Substitutions in a minibinder against a gammaproteobacterial SCP2 domain protein

Target, an SCP2 domain-containing protein from Gammaproteobacteria (possibly one domain of a longer chain): MKFWFLLLILGWRMRWLANHNDAFKEKLEEKDTVLQFRTESAKVARYYIIRDQKVKPCAGLHPKPNMCMSFKDAEYAYRTIMNASKDKMAFMKGMGSKEIVVTGEAQEMMWFMSLIKFFPPKKKKK

Starting design, a 64-residue minibinder: NEQELAQLLLALYPIAISSRPAGRIVVRQYRRRARGNPRYEALVEQFEDMLFDDIAEAEAEANN

Co-folded model of the target and the binder:
């Protein structure tokens, strides 16, 4: 259940960034793509249609996503995502062990990875 | 293939981000290997853009 909630938050975060962050909006320029996130069993699945510099979150599986990231299970996915800021190797370890399987267009995977820096809330530090 | 190249570049990202010289070494190595293949060259260029944007942000943070 926690992974499902993270994907919901991800959708809200990306929509907010697309409307309020000029750097993020620039990353969406000329994009017309579908990003799928799921567990192997598909018990948790959401996809995001990114078009015209807007993000449309949707539940379920898209028939032909441009990139699909599949996690072994929801608990693993949640732990890996929550620990990514502390252990920057966690994502790469998961891909190496096949607990995270990325399919689809390599350019879309690389592009999505360039967005990850925007997802955490900014800390205000003086 | 393209997916394998992308995943190799991302696996090297933690080392490449550690310093500007480290980033240049990784990019140069893979640009050389990608030479002559436009799709691989595009992936390496995409990685380079992401990497050096992130290095610049880290340098700006350190200077505050």

The site was a largely helical, methionine-rich surface of the target, which the starting binder met with its first and third helices. From helix 1, Q3, Q7, L9, L10 and P14 lay against a patch formed by target M89, M92, A106, M109, M110 and M113. From helix 3, L43, Q46, F47 and M50 covered target A106, Q107, M110, M113 and S114, with Q46 also hydrogen bonding to the backbone of Q107. Further along that helix, binder D54 and E57 formed salt bridges with target K117.

Every structure and binding outcome here came from computation, with nothing measured in an experiment. Each mutant was built on the best design so far and compared with it.

1. F47I, in binder helix 3, was predicted to diminish binding sharply. F47 had rested against target M110, and with isoleucine there the complex could not be modelled with confidence. An aromatic ring offers a broad face to a methionine side chain, whereas isoleucine is smaller and branches close to the backbone. Being hydrophobic was apparently not enough, although without a reliable structure the cause remained an inference. F47 was kept.

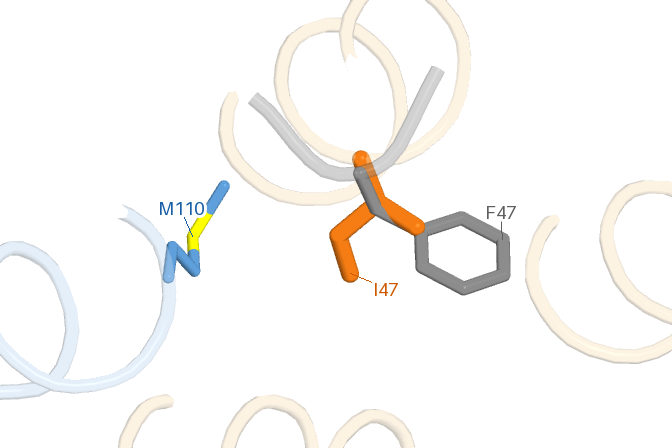
Close-up of F47I beside target M110, with the old side chain in gray, the new one in orange and the target in blue. These views use one predicted model apiece and draw its polar contacts as dashes; the description keeps to bonds found in a majority of the models.

2. Q29L, in helix 2, left predicted binding essentially unchanged. Neither the glutamine nor the leucine made lasting contact with the target, so the added hydrophobic surface had no partner across the interface. The substitution was not carried forward.

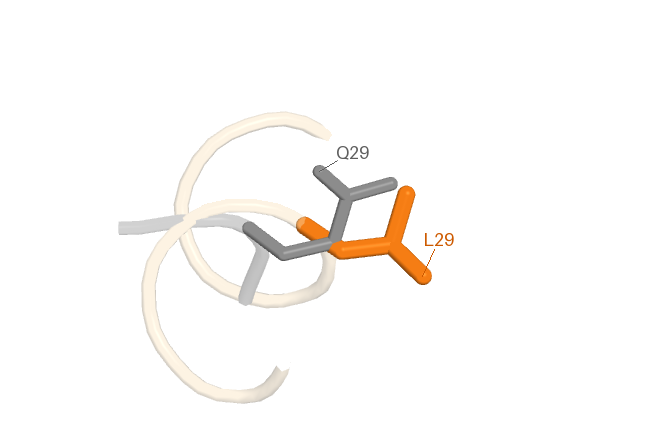
Close-up of Q29L, with no target residue near enough to be drawn.

3. With A42N, in helix 3, predicted affinity stayed about the same. The alanine had only grazed target Q107, and the asparagine made no consistent contact at all. Two amide side chains can hydrogen bond, but no such pairing appeared, and the marginal alanine contact seemed to be worth little. The starting sequence remained the best design so far.

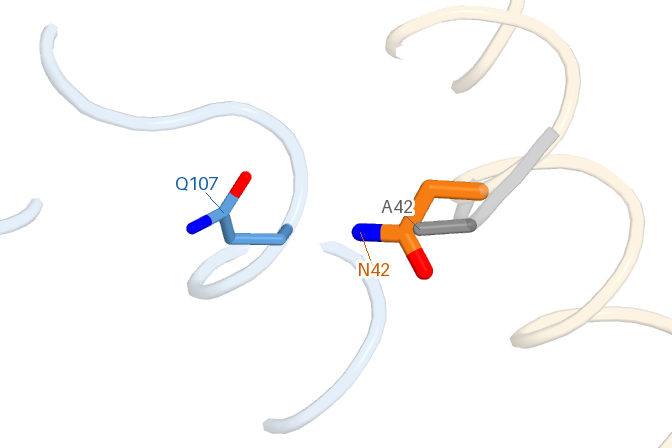
Close-up of A42N with target Q107.

4. A22L, in helix 2, increased predicted affinity. Position 22 had no stable contact with the target before or after, but the binder settled into a different pose. Binder A6 now packed against target A106 and M109, and binder Q7 formed a hydrogen bond to the backbone of V102, in a strand of the target. In exchange, binder Q3 left target A106, L9 left M110 and L10 left M92. The larger side chain may have altered how the binder's helices sat against one another, and so how helix 1 met the target, but the contacts did not establish that. The A22L mutant became the best design so far.

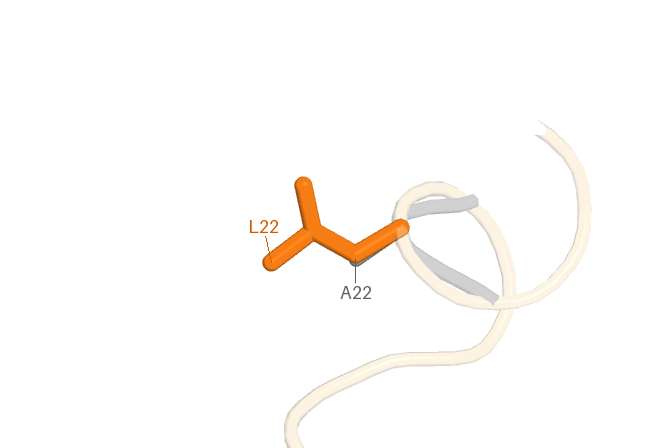
Close-up of A22L, with the earlier binder superimposed on the mutant's pose and no target residue within drawing range.

5. E41Q, in helix 3, brought a large decrease in predicted affinity. Neither side chain engaged the target. Elsewhere, binder L9 and L10 picked up target M110 and L43 picked up Q107, while A6 lost its packing and Q7 its hydrogen bond to target V102. Removing a negative charge could have weakened attraction to this lysine-rich target or disturbed the binder's own charge pairing, but no direct contact accounted for the result. E41 stayed.

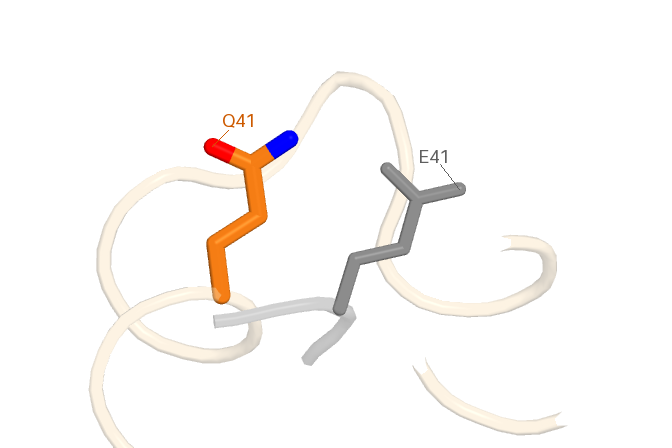
Close-up of E41Q, which has no target residue close enough to show.

6. Predicted binding was about the same for L5F, in helix 1. Position 5 stayed clear of the interface with either residue. The pose moved, so that binder Q3 lay against target A106 and M109 and L9 against M110, while the A6 packing and the Q7 hydrogen bond disappeared. Those same contacts had been lost with E41Q, where the outcome was very different, so their loss alone was a poor guide to predicted affinity. L5F was not adopted.

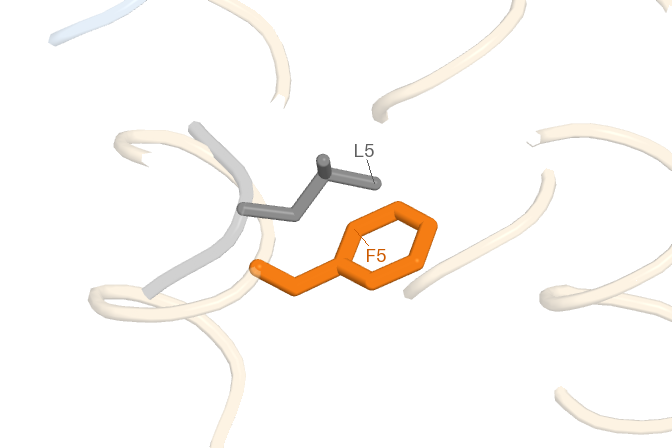
Close-up of L5F, with no target residue in range.

7. E61A, near the end of helix 3, greatly reduced predicted binding. In the best design so far, E61 formed a salt bridge with target K122, and alanine had neither the charge nor the reach to replace it. The changes extended into helix 1, where binder A11 lost target M95, L12 lost M92 and Y13 lost I116. New contacts, including binder P14 with target K88 and F47 with M110, did not compensate. The salt bridge may have helped to hold the far end of the binder in place. The glutamate was retained.

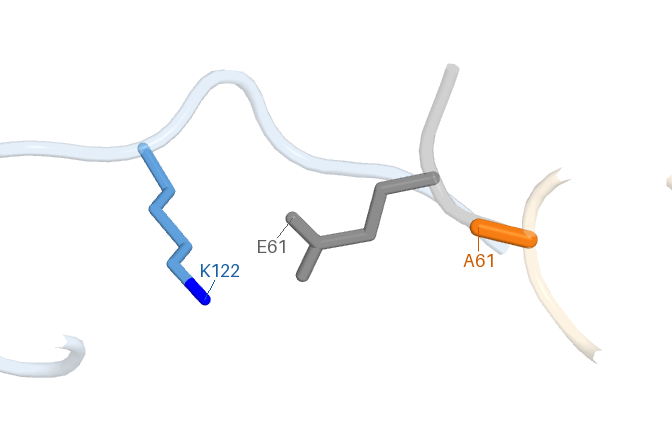
Close-up of E61A with target K122.

8. N37S, in the loop before helix 3, was predicted to diminish binding substantially. Neither residue had a regular partner on the target, yet the pose shifted. Binder Q3 met target A106, P14 met M89 and L43 met Q107, while A6 and Q7 lost the contacts they had gained with A22L. An asparagine just ahead of a proline, as here, often caps the start of a helix, so the loop geometry may have been affected. Serine can also cap helices, however, and the contacts left the size of the drop unexplained. The mutant was set aside.

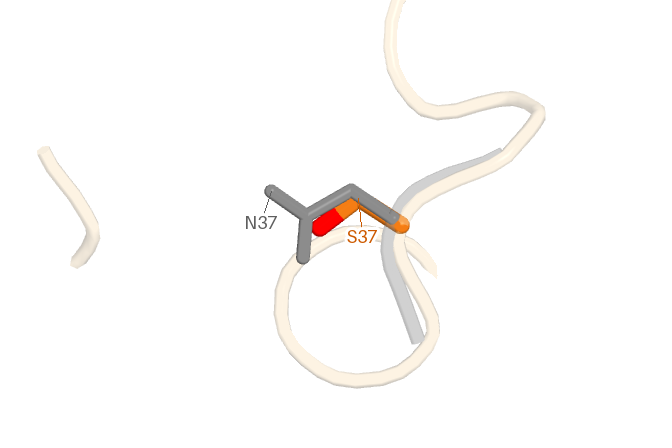
Close-up of N37S, with the earlier binder overlaid on the mutant's pose and no target residue near enough to appear.

9. For V26I, in helix 2, predicted affinity decreased steeply. The substitution added just one methylene group, at a position that did not engage the target in either form. The binder nonetheless repositioned: L10 left target V102 for M109 and M110, A6 came off M109 and A11 came off M95. As with A22L, any effect was presumably indirect, perhaps through packing between the binder's helices. Extra bulk in helix 2 was evidently no general recipe, and V26 was kept.

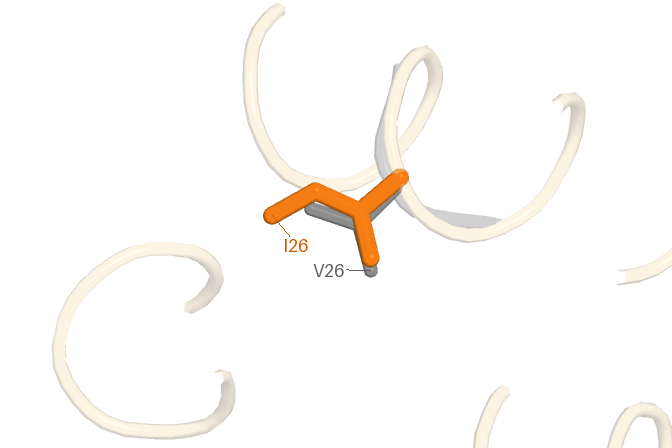
Close-up of V26I, with the earlier binder laid over the mutant's pose and no target residue close enough to draw.

10. E61K, in helix 3, also reduced predicted binding by a wide margin. The salt bridge to target K122 vanished, and the new lysine found no partner. The pose shifted, bringing binder L10 against target M92 and M110 and removing the A6 packing and the Q7 hydrogen bond. Repulsion between the lysines was possible, but neutral alanine had also fared very poorly, so loss of the negative charge was the simplest explanation for both mutants. E61 again stayed.

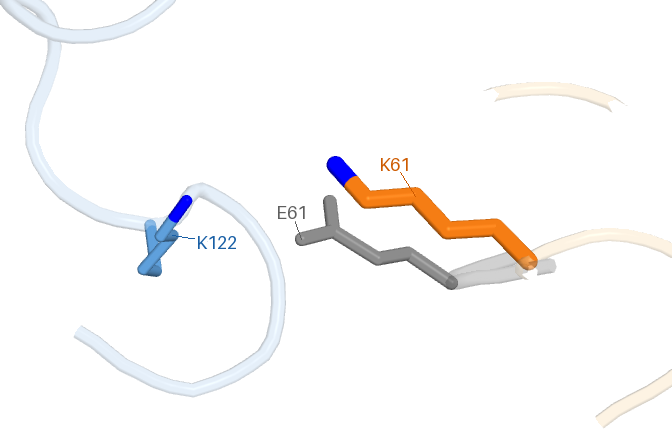
Close-up of E61K with target K122.

11. E57Q, in helix 3, caused a major decrease in predicted affinity. E57 had formed a salt bridge with target K117, whereas the glutamine only brushed that lysine. The binder moved as well, gaining contacts from L43 to target Q107 and from F47 to M110, but losing those from A6 to M109, L10 to V102 and A11 to M95. Glutamine is nearly the same size and shape as glutamate, which pointed to charge as the property that mattered. The substitution was dropped.

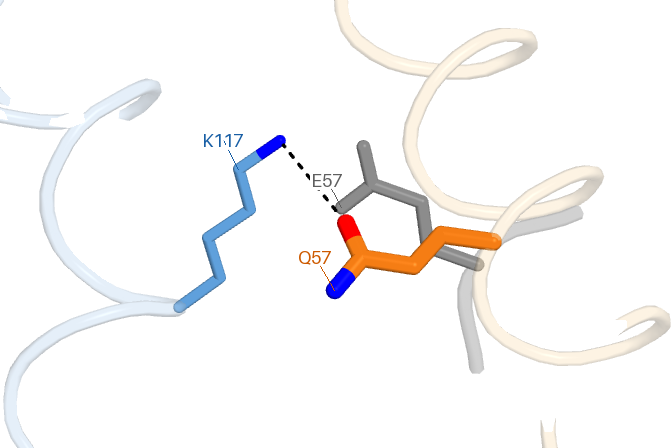
Close-up of E57Q with target K117.

12. Predicted binding was strongly reduced by I15M, in helix 1. I15 had nestled against target K88, M89 and M92, and the methionine held on to none of them. In the altered pose, binder Q3 met target A106, L9 met M110 and L10 met M92, while the A6 packing and Q7 hydrogen bond were lost. A compact, branched isoleucine probably gave the flexible target side chains a firmer surface to settle against than another long, mobile chain could. I15 was retained.

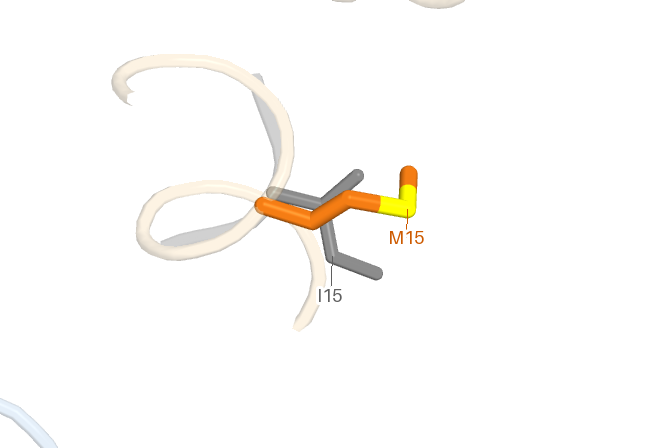
Close-up of I15M, with the earlier binder superimposed on the mutant's pose and no target residue near enough to be shown.

13. L9Y, in helix 1, was predicted to diminish binding severely. L9 had made only glancing contact with target M110 and M113, yet the tyrosine mutant gave no reliable binding pose. A bulky ring with a polar hydroxyl may not have fitted between the binder and these methionines. Light contact therefore did not imply spare room, and the leucine stayed.

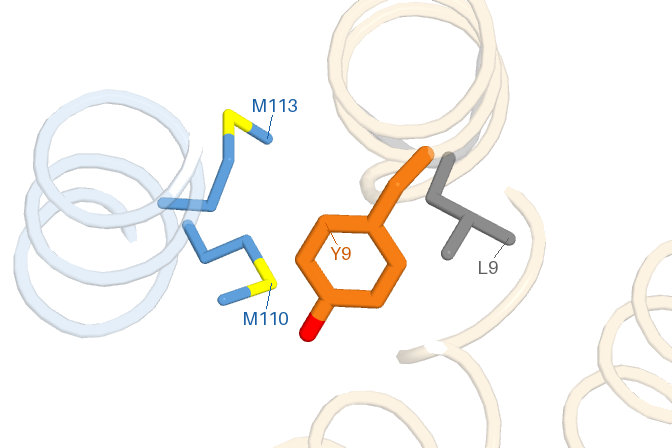
Close-up of L9Y with target M110 and M113.

14. With L10N, also in helix 1, predicted affinity decreased dramatically. L10 had sat against target V102, F112 and M113, and no dependable complex emerged once it was replaced. Asparagine would put a polar amide into this hydrophobic patch, where the side chains offer little to replace its hydrogen bonds with water. It is also a poorer helix former than leucine. Either effect could have contributed, and the mutant was discarded.

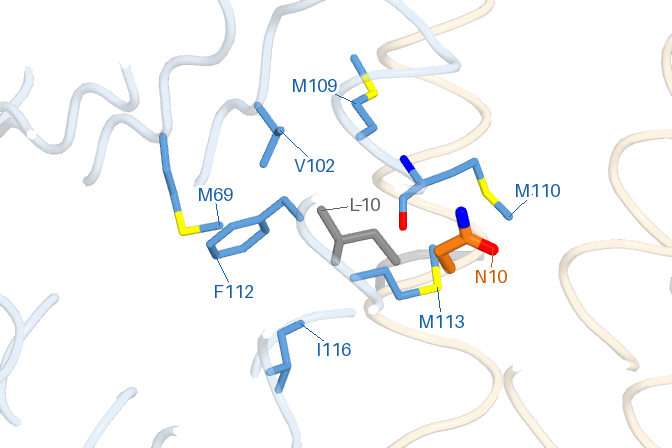
Close-up of L10N, with the mutant laid onto the earlier design's pose, among target M69, V102, M109, M110, F112, M113 and I116.

15. E57D, in helix 3, reduced predicted binding. The aspartate still formed a salt bridge with target K117, but the pose changed. Binder Q3 gained target A106, L10 gained M110 and Y13 gained K88, while A6 lost its packing and Q7 its hydrogen bond. Aspartate is one methylene shorter, so the binder may have had to move to preserve the ion pair. The penalty was milder than for E57Q, suggesting that charge came first at this position and reach second. E57 was kept.

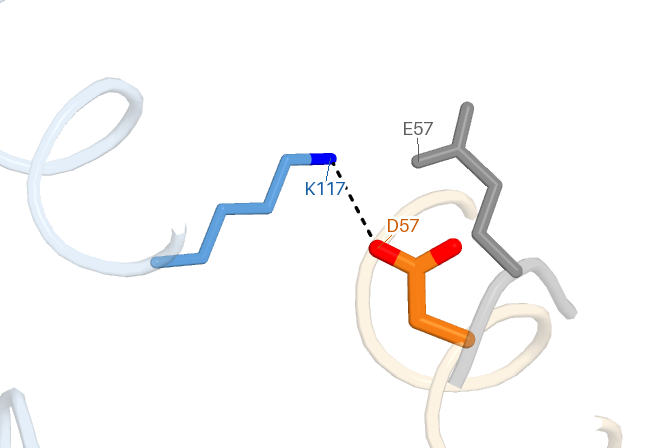
Close-up of E57D with target K117.

16. Q7R, in helix 1, was predicted to boost binding. Like the glutamine, the arginine lay against target M95 and M109 and hydrogen bonded to the backbone of V102. Elsewhere, binder Q46 gained a hydrogen bond to target Q107, while Y13 lost I116 and S18 lost K88. Arginine's long aliphatic stem suits methionine neighbors, and its guanidinium group is a good donor to a backbone carbonyl. It may thus have done the same job better, though the unchanged partners at position 7 could not confirm that. The substitution was carried forward.

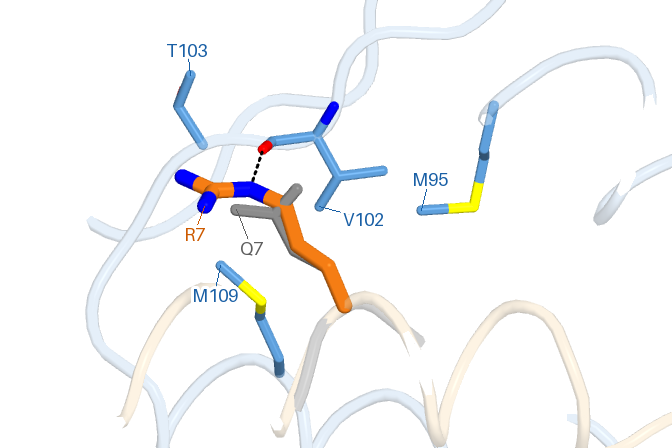
Close-up of Q7R with target M95, V102, T103 and M109.

The best design overall was the double mutant Q7R/A22L, whose predicted binding was greatly improved over the start and whose interface was modelled with confidence.

Final sequence: NEQELARLLLALYPIAISSRPLGRIVVRQYRRRARGNPRYEALVEQFEDMLFDDIAEAEAEANN

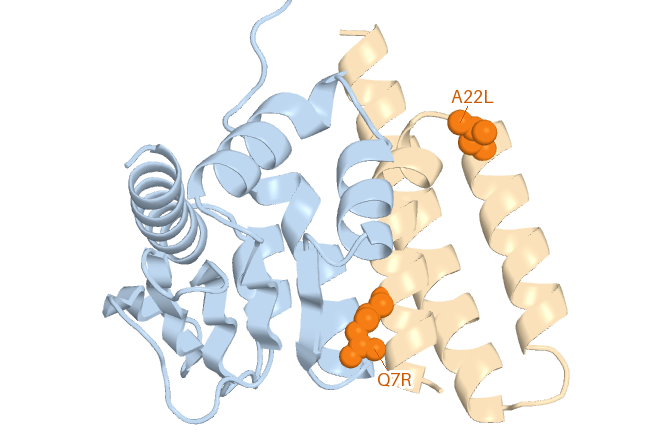
The whole final complex, with the target in pale blue, the binder in pale orange and the side chains that differ from the start as orange spheres.

For this target, the predictions favored a closely fitted hydrophobic face over the methionine patch. In the final model, binder L10 packed on target V102 and M113, I15 on K88, M89 and M92, L9 on M110, and F47 on M113. These positions appeared to need leucine at 9 and 10, a compact branched side chain at 15 and an aromatic ring at 47. Binder A6, A11, Y13, P14, L43 and M50 filled out the face, but were never varied.

Around that core, the predictions favored arginine at binder position 7, spanning target M95 and M109 and reaching the V102 backbone, and acidic residues along helix 3. Binder D54 and E57 paired with target K117, and glutamate was preferred to glutamine or aspartate at 57. Glutamate was also preferred at 61, although its salt bridge to target K122 was not among the final model's steady contacts.

The changes to avoid, by these predictions, were a polar residue at binder position 10, a bulky ring at 9, a flexible chain at 15, loss of the ring at 47 and loss of negative charge at 41, 57 or 61. Positions away from the interface also called for care: the substitutions tried at 5, 29 and 42 made little difference, but the models favored leucine at 22, valine at 26 and asparagine at 37, even though none of these held a contact with the target.